The target is a bacterial large polyvalent protein associated domain-containing protein.

Target sequence: MWHELKISKVEKIEKCVAEYQIWMHTVLPYGKLKIKIYEDQDKTYTGITDVRVRRKFDGEFEGGVGYGKSIEEALEDTIGWFLQVVDMDYPIADYPDGLTENDIEYVGYSDF

Starting binder: DYIAREVIRSKVKRKLPEVVDEVRIKLYNVNGPGVLVDVILKKGKTLSEEDRDAIREIARAQVFGADVIVEAIQLN

Structure prediction before any mutation:
């Protein structure tokens, strides 16, 4: 129904269709990650993490973003990409205890 | 705004994994919305015009009506 809405001055409508709490105690200092999944009007899905990881390259933060044709596909893709972002600068061989508080940043619930 | 930067960065890195090492995004609004996409290239790689067009399309999908500037940065 809302997938068909065409309203003047509205470029895009997305719906938050799922939220997940993901436990990864060996990676994150507080052990937990939230992911929100958004559906667009074309029925594609985007996942976004509330945790961002400090990049060694420039010190800025980068979170996980994933995609899929279903909620489950987007969730899996988001988790996978997030872990790749972590592994790029914090490989387990060099960081056997995972990330520290200074290596991450949280996005406020209303901001993601 | 914040989500836009994350999505643009992710899509560029995934679209061009053999060319792109890192991506930096700056949003600005001087004479309307704008996006600067700094593409840090893998050693010995370049961005074609097709690559630049794809990056601009990715950015405009997140920042409607934006003027998009794509810069290729070669690190030694």

Every structure and change in binding described here is computed, not measured.

## Candidate 1: Arg14Asp

Arg14, in the binder's first helix, forms a salt bridge with the target's Asp77, hydrogen-bonds to its Val65 backbone and rests against its Tyr67 and Trp81. The Arg14Asp variant is dropped: it is predicted to bind far worse. It cannot be placed reliably on the target, plausibly because a negative charge now faces Asp77.

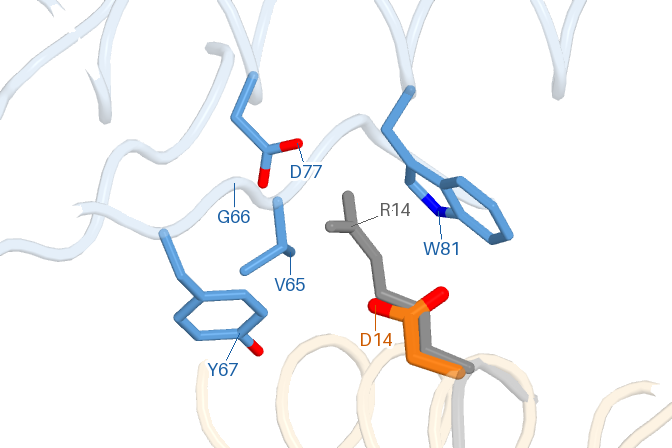
Arg14Asp overlaid on the earlier pose, with the old side chain gray, the new one orange and target residues, including Asp77 and Trp81, blue. Each close-up shows one of several predicted models, with close polar atoms joined by dashes; the text follows the consensus of the predictions, so the two can differ.

## Candidate 2: Ala61Glu

Ala61, in the second helix, only grazes target Lys12. Ala61Glu is predicted to leave binding about level with the starting design, which stays. Glutamate also just brushes the lysine, so nearby opposite charges need not form a salt bridge.

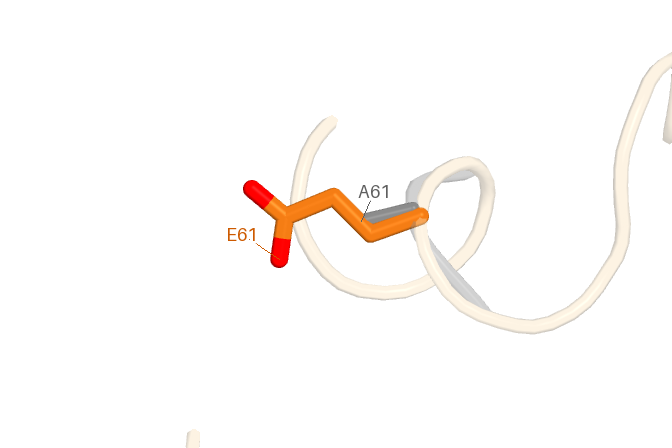
Ala61Glu, with no target residue close enough to draw.

## Candidate 3: Gln62Leu

Neighboring Gln62 also sits at the edge of target Lys12's reach. In the prediction, Gln62Leu engages the target about as strongly as the starting design and is not kept. Leucine's contact is equally faint, probably too peripheral to matter.

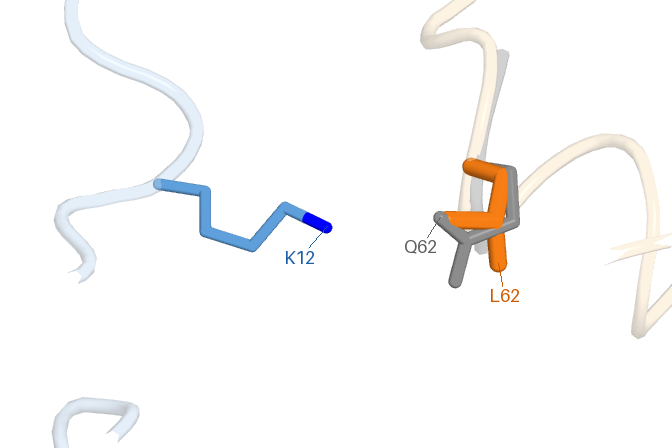
Gln62Leu beside target Lys12.

## Candidate 4: Arg14Phe/Ile40Ala

This pair replaces Arg14, the partner of target Asp77, and second-strand Ile40, which leans on target Phe57. Predicted affinity declines, and the pair is discarded. Neither new residue holds a steady contact, although binder Ser10 gains a hydrogen bond to target Tyr67. Either mutation could be responsible.

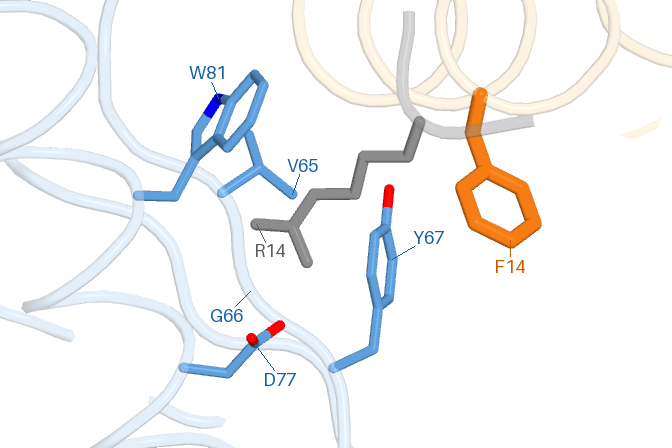
Arg14Phe near target Tyr67, Asp77 and Trp81.

## Candidate 5: Glu6Asp/Ser10Thr

In the first helix, Glu6 hydrogen-bonds to the backbone of target Gly63, and Ser10 touches target Val65. The double mutant is expected to bind more tightly and becomes the best design so far.

Asp6 keeps the hydrogen bond and adds a salt bridge to target Arg52. Thr10, one methyl group larger than serine, reaches target Trp81 as well as Val65. Binder Val7 also meets Val65, while Arg14 loses its hydrogen bond there. Charge pairing and snugger packing may both help, but their shares cannot be separated.

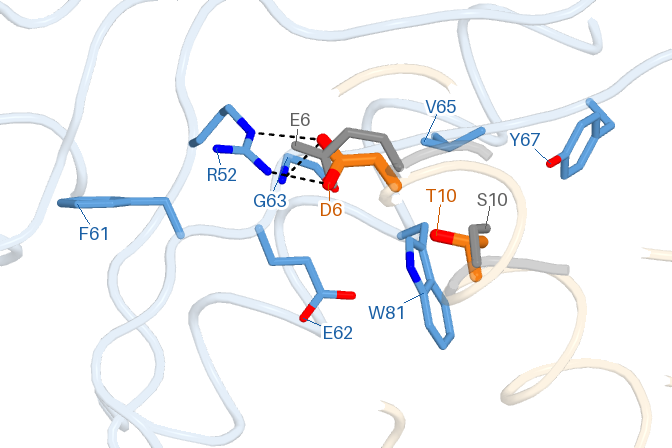
Glu6Asp/Ser10Thr with target Arg52, Gly63, Val65 and Trp81.

## Candidate 6: Thr10Asp

Here aspartate replaces the new Thr10, which sits against target Val65 and Trp81. Predicted binding is greatly diminished, so threonine stays. Asp10 retains both contacts and even hydrogen-bonds to Trp81. The likely cost is stripping water from a charged group to fit it against hydrophobic neighbors.

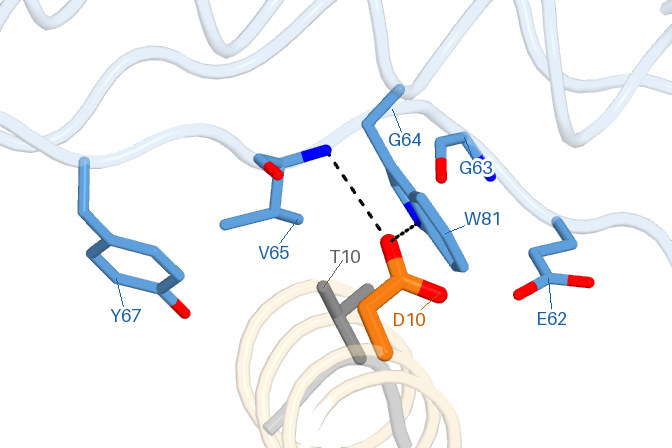
Thr10Asp with target Glu62, Val65 and Trp81.

## Candidate 7: Ile3Arg

Ile3, early in the first helix, makes only glancing contact with target Ile48 and Asp111. The Ile3Arg variant is a keeper, predicted to bind better. Arg3 forms a salt bridge with target Glu14 and lies against the target's Tyr38 and Ile48. Its long stem and charged tip apparently gain enough to outweigh the nearby positive charge of target Lys12.

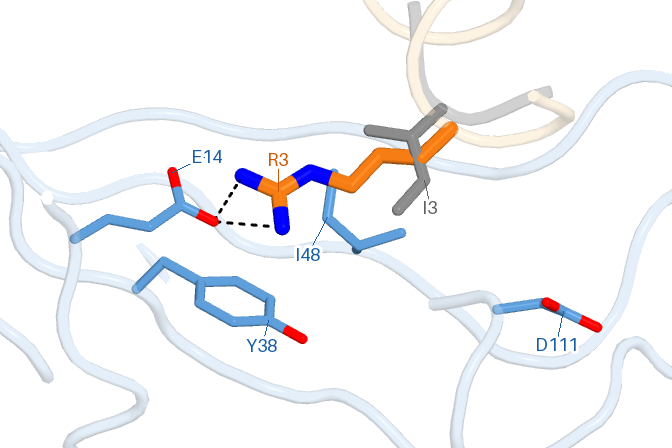
Ile3Arg with target Glu14, Tyr38, Ile48 and Asp111.

## Candidate 8: Thr10Phe/Arg14Leu/Leu75Trp

Thr10 and Arg14 both touch target Trp81, with Arg14 also pairing with Asp77, while loop residue Leu75 skims target Phe57. The mutations make predicted binding far inferior to the best design so far and are rejected. No dependable binding arrangement emerges. Crowding at position 10 and removing the charge at 14 are both plausible causes.

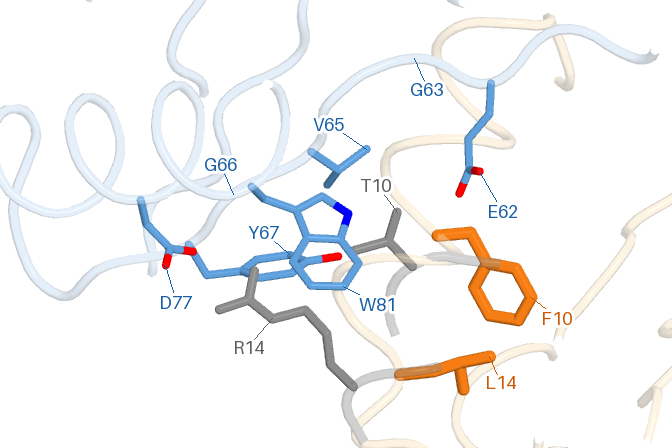
Thr10Phe/Arg14Leu overlaid on the earlier pose, near target Val65, Asp77 and Trp81.

## Candidate 9: Asp21Tyr/Glu22Gln/Phe64His

On the first strand, Asp21 has no stable contact, while Glu22 pairs with target Arg55, touches Phe57 and lies near the target's like-charged Glu62. Loop residue Phe64 meets target Glu11. The variant is predicted to engage the target more strongly, and all three mutations carry forward.

Tyr21 and Gln22 both settle against target Phe57 and Met88. Gln22 hydrogen-bonds to Arg55, and His64 keeps the Glu11 contact. Broader hydrophobic contact and less repulsion from Glu62 could explain the gain, though no mutation is tested alone.

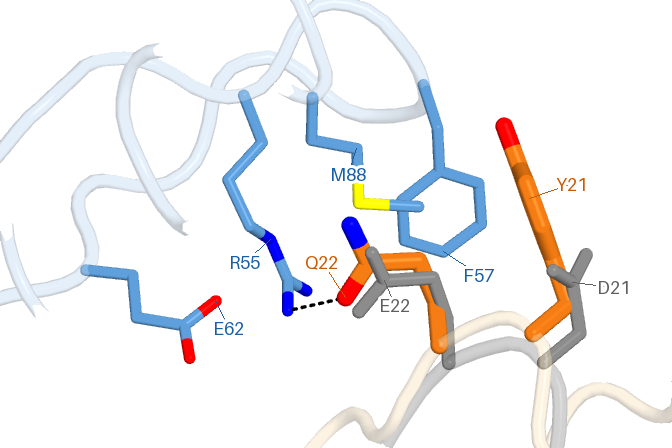
Asp21Tyr/Glu22Gln with target Arg55, Phe57, Glu62 and Met88.

## Candidate 10: Lys13Arg/Tyr21Phe/Val23Ile

First-helix Lys13 pairs with target Glu62 and touches Trp81. Tyr21 covers target Phe57 and Met88, and Val23 makes a backbone hydrogen bond to target Arg55. Predicted affinity falls, so the set is dropped. The salt bridge and backbone bond survive, but Arg13 loses Trp81, and both Phe21 and Gln22 lose Met88. This thinner packing may account for the decline.

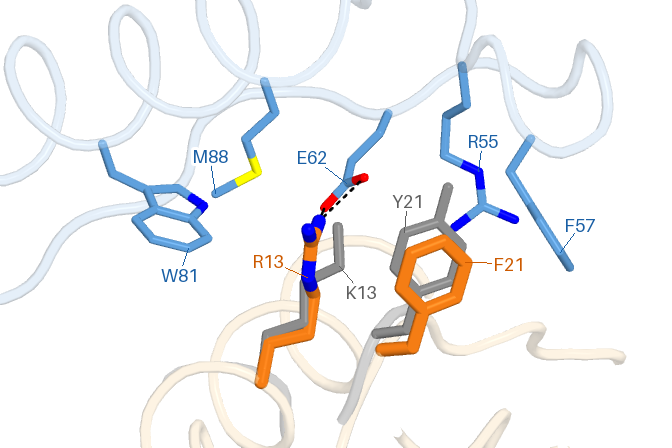
Lys13Arg/Tyr21Phe with target Phe57, Glu62, Trp81 and Met88.

## Candidate 11: Arg14Tyr

Arg14 still links to target Asp77 and rests on Trp81. The Arg14Tyr mutant is expected to bind far less tightly and is set aside. Tyr14 finds no lasting contact, and binder Tyr21 slips off target Phe57. An aromatic ring seems a poor substitute for a flexible, positive side chain here.

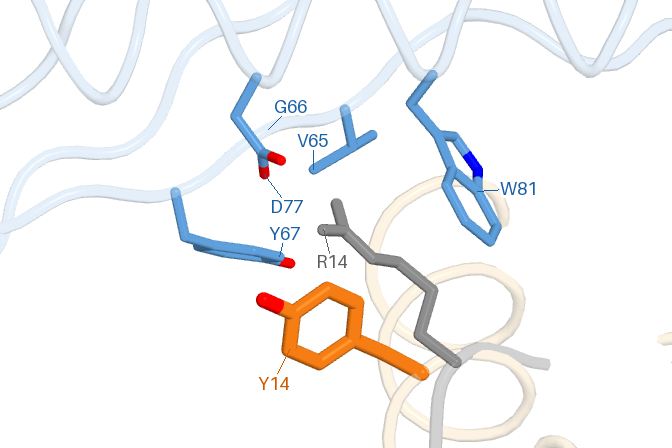
Arg14Tyr near target Tyr67, Asp77 and Trp81.

## Candidate 12: Arg9Lys/Arg14His/Gln22Arg

First-helix Arg9 hydrogen-bonds to the backbone of target Phe61, Arg14 pairs with target Asp77, and Gln22 hydrogen-bonds to target Arg55. Changing all three weakens predicted binding, and none is kept.

Lys9 preserves the old contacts, while His14 holds target Trp81 but loses Asp77. Arg22 gains a salt bridge to target Asp89 but puts positive charge beside Arg55. The new pairing apparently cannot offset the losses.

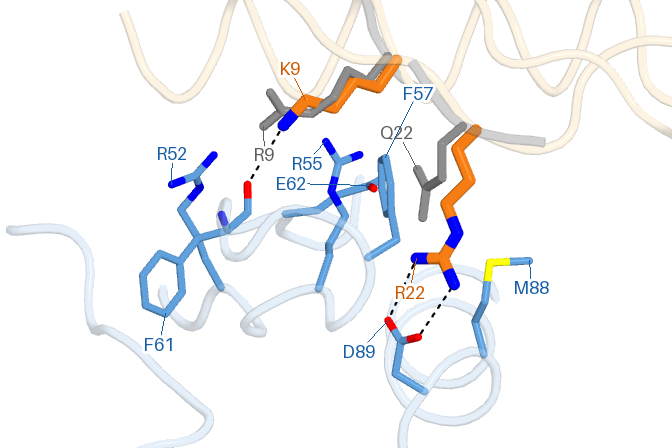
Arg9Lys/Gln22Arg with target Arg52, Arg55, Phe61 and Asp89.

## Candidate 13: Thr10Ile/Lys11Met/Lys13Asn

Along the first helix, Thr10 meets target Val65 and Trp81, Lys11 meets target Tyr67, and Lys13 meets target Glu62 and Trp81. The mutations leave predicted binding far below the best design so far, which stands. Met11 keeps Tyr67, but Ile10 trades Trp81 for target Gly64, and Asn13 has no steady partner. Losing the Glu62 salt bridge and packing around Trp81 probably both matter.

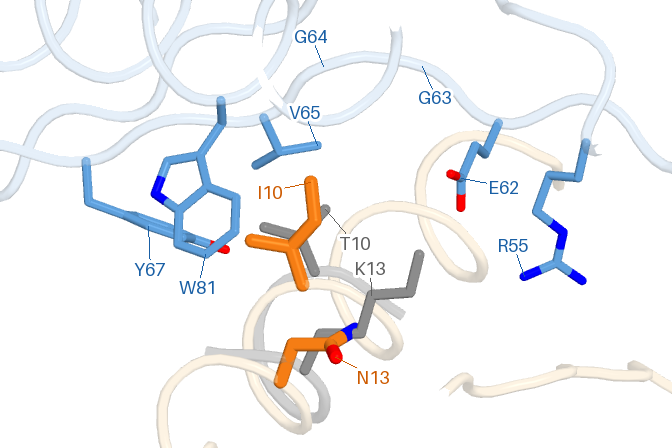
Thr10Ile/Lys13Asn with target Glu62, Gly64, Val65 and Trp81.

## Candidate 14: Lys13Arg/Val23Leu

Lys13 bridges to target Glu62 beside Trp81, and Val23 makes its backbone bond to target Arg55. This variant is predicted to engage the target far less strongly and is discarded.

Those interactions persist, and Arg13 also reaches target Met88. However, binder Tyr21 and Gln22 both lose Met88, and Gln22 no longer nestles against Arg55. Either larger side chain might disturb the strand, though the contacts do not fully explain so large a drop.

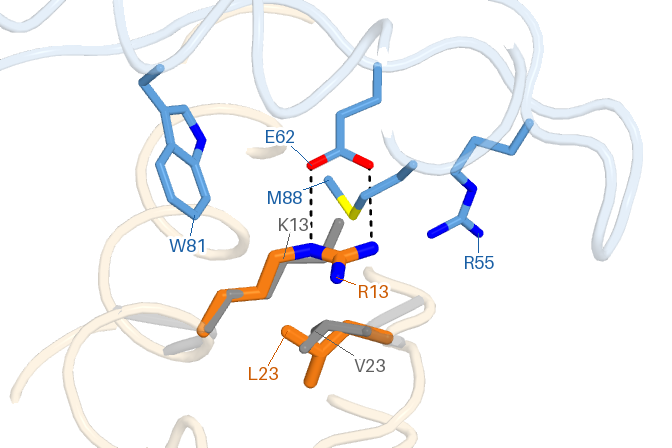
Lys13Arg/Val23Leu with target Arg55, Glu62, Trp81 and Met88.

## Candidate 15: Lys26Arg

Lys26, on the first strand, has no regular target partner. With Lys26Arg, predicted affinity is essentially unchanged, so lysine stays. Arg26 does form a salt bridge with target Glu60, but competition from water may leave it little net value.

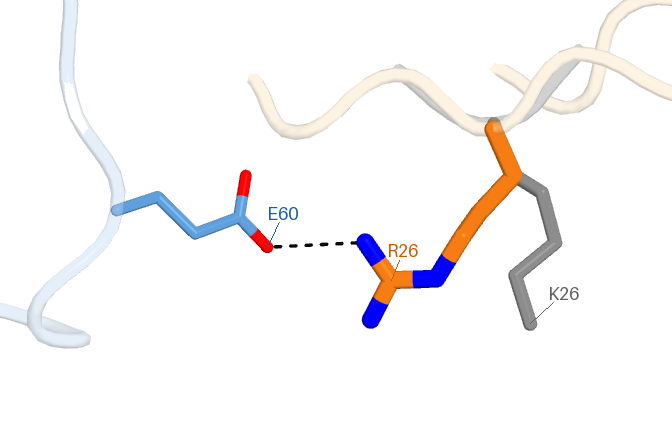
Lys26Arg beside target Glu60.

## Candidate 16: Asp6Tyr/Thr10Met

Asp6 engages target Arg52 and Gly63, while Thr10 fits against target Val65 and Trp81. The double mutant is expected to bind far more weakly and is rejected. Its position on the target is uncertain. Larger side chains may keep the helix from seating, and tyrosine cannot replace the salt bridge.

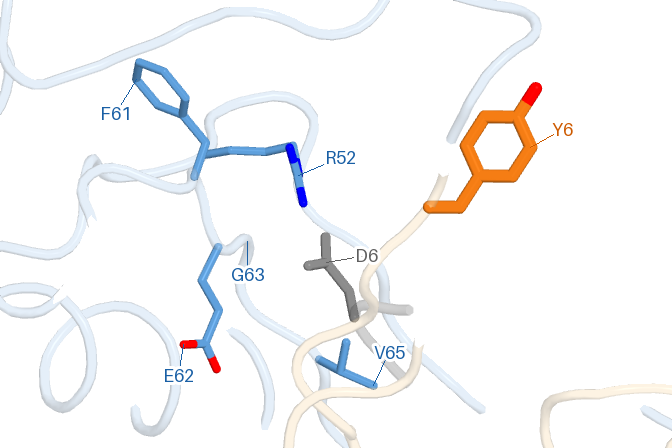
Asp6Tyr overlaid on the earlier pose, near target Arg52, Gly63 and Val65.

## Candidate 17: Arg14Met

Here methionine replaces Arg14, which contacts target Asp77 and Trp81. Predicted binding is diminished, and arginine stays. Met14 lies against target Tyr67 and Trp81 without the salt bridge, and binder Tyr21 loses target Phe57. A flexible hydrophobic chain seems to do only part of arginine's job.

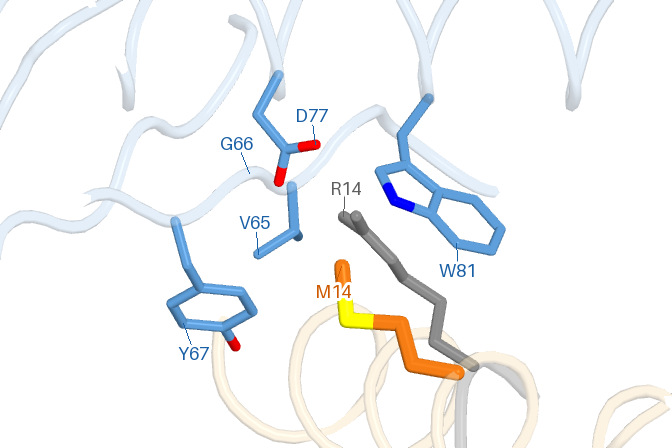
Arg14Met near target Tyr67, Asp77 and Trp81.

## What the predictions favor

The best design overall is candidate 9, which carries Ile3Arg/Glu6Asp/Ser10Thr/Asp21Tyr/Glu22Gln/Phe64His and is predicted to bind far better than the start.

Final binder: DYRARDVIRTKVKRKLPEVVYQVRIKLYNVNGPGVLVDVILKKGKTLSEEDRDAIREIARAQVHGADVIVEAIQLN

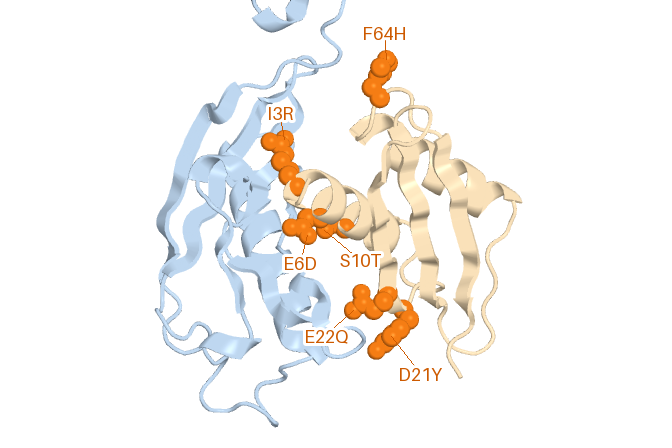
The final complex, with the target pale blue, the binder pale orange and side chains that differ from the start as orange spheres.

The binder's first helix carries much of the interface. The predictions favor matched charges along it: Arg3 with target Glu14, Asp6 with target Arg52, Lys13 with target Glu62 and Arg14 with target Asp77. Arg3 and Arg14 have the clearest support, from single mutations. Position 10 favors a small, uncharged residue such as threonine against target Val65 and Trp81.

On the first strand, the favored combination is aromatic Tyr21 and neutral, polar Gln22 over target Phe57 and Met88, with Val23 bonding through its backbone to target Arg55. The mutations tried at binder positions 26, 61 and 62 make little difference.

The predictions argue against replacing Arg14 or putting negative charge at position 10. On the evidence of combined mutations, they also disfavor bulky residues at 6 and 10, and even conservative swaps around 13, 21 and 23 that loosen the strand's hold on target Met88.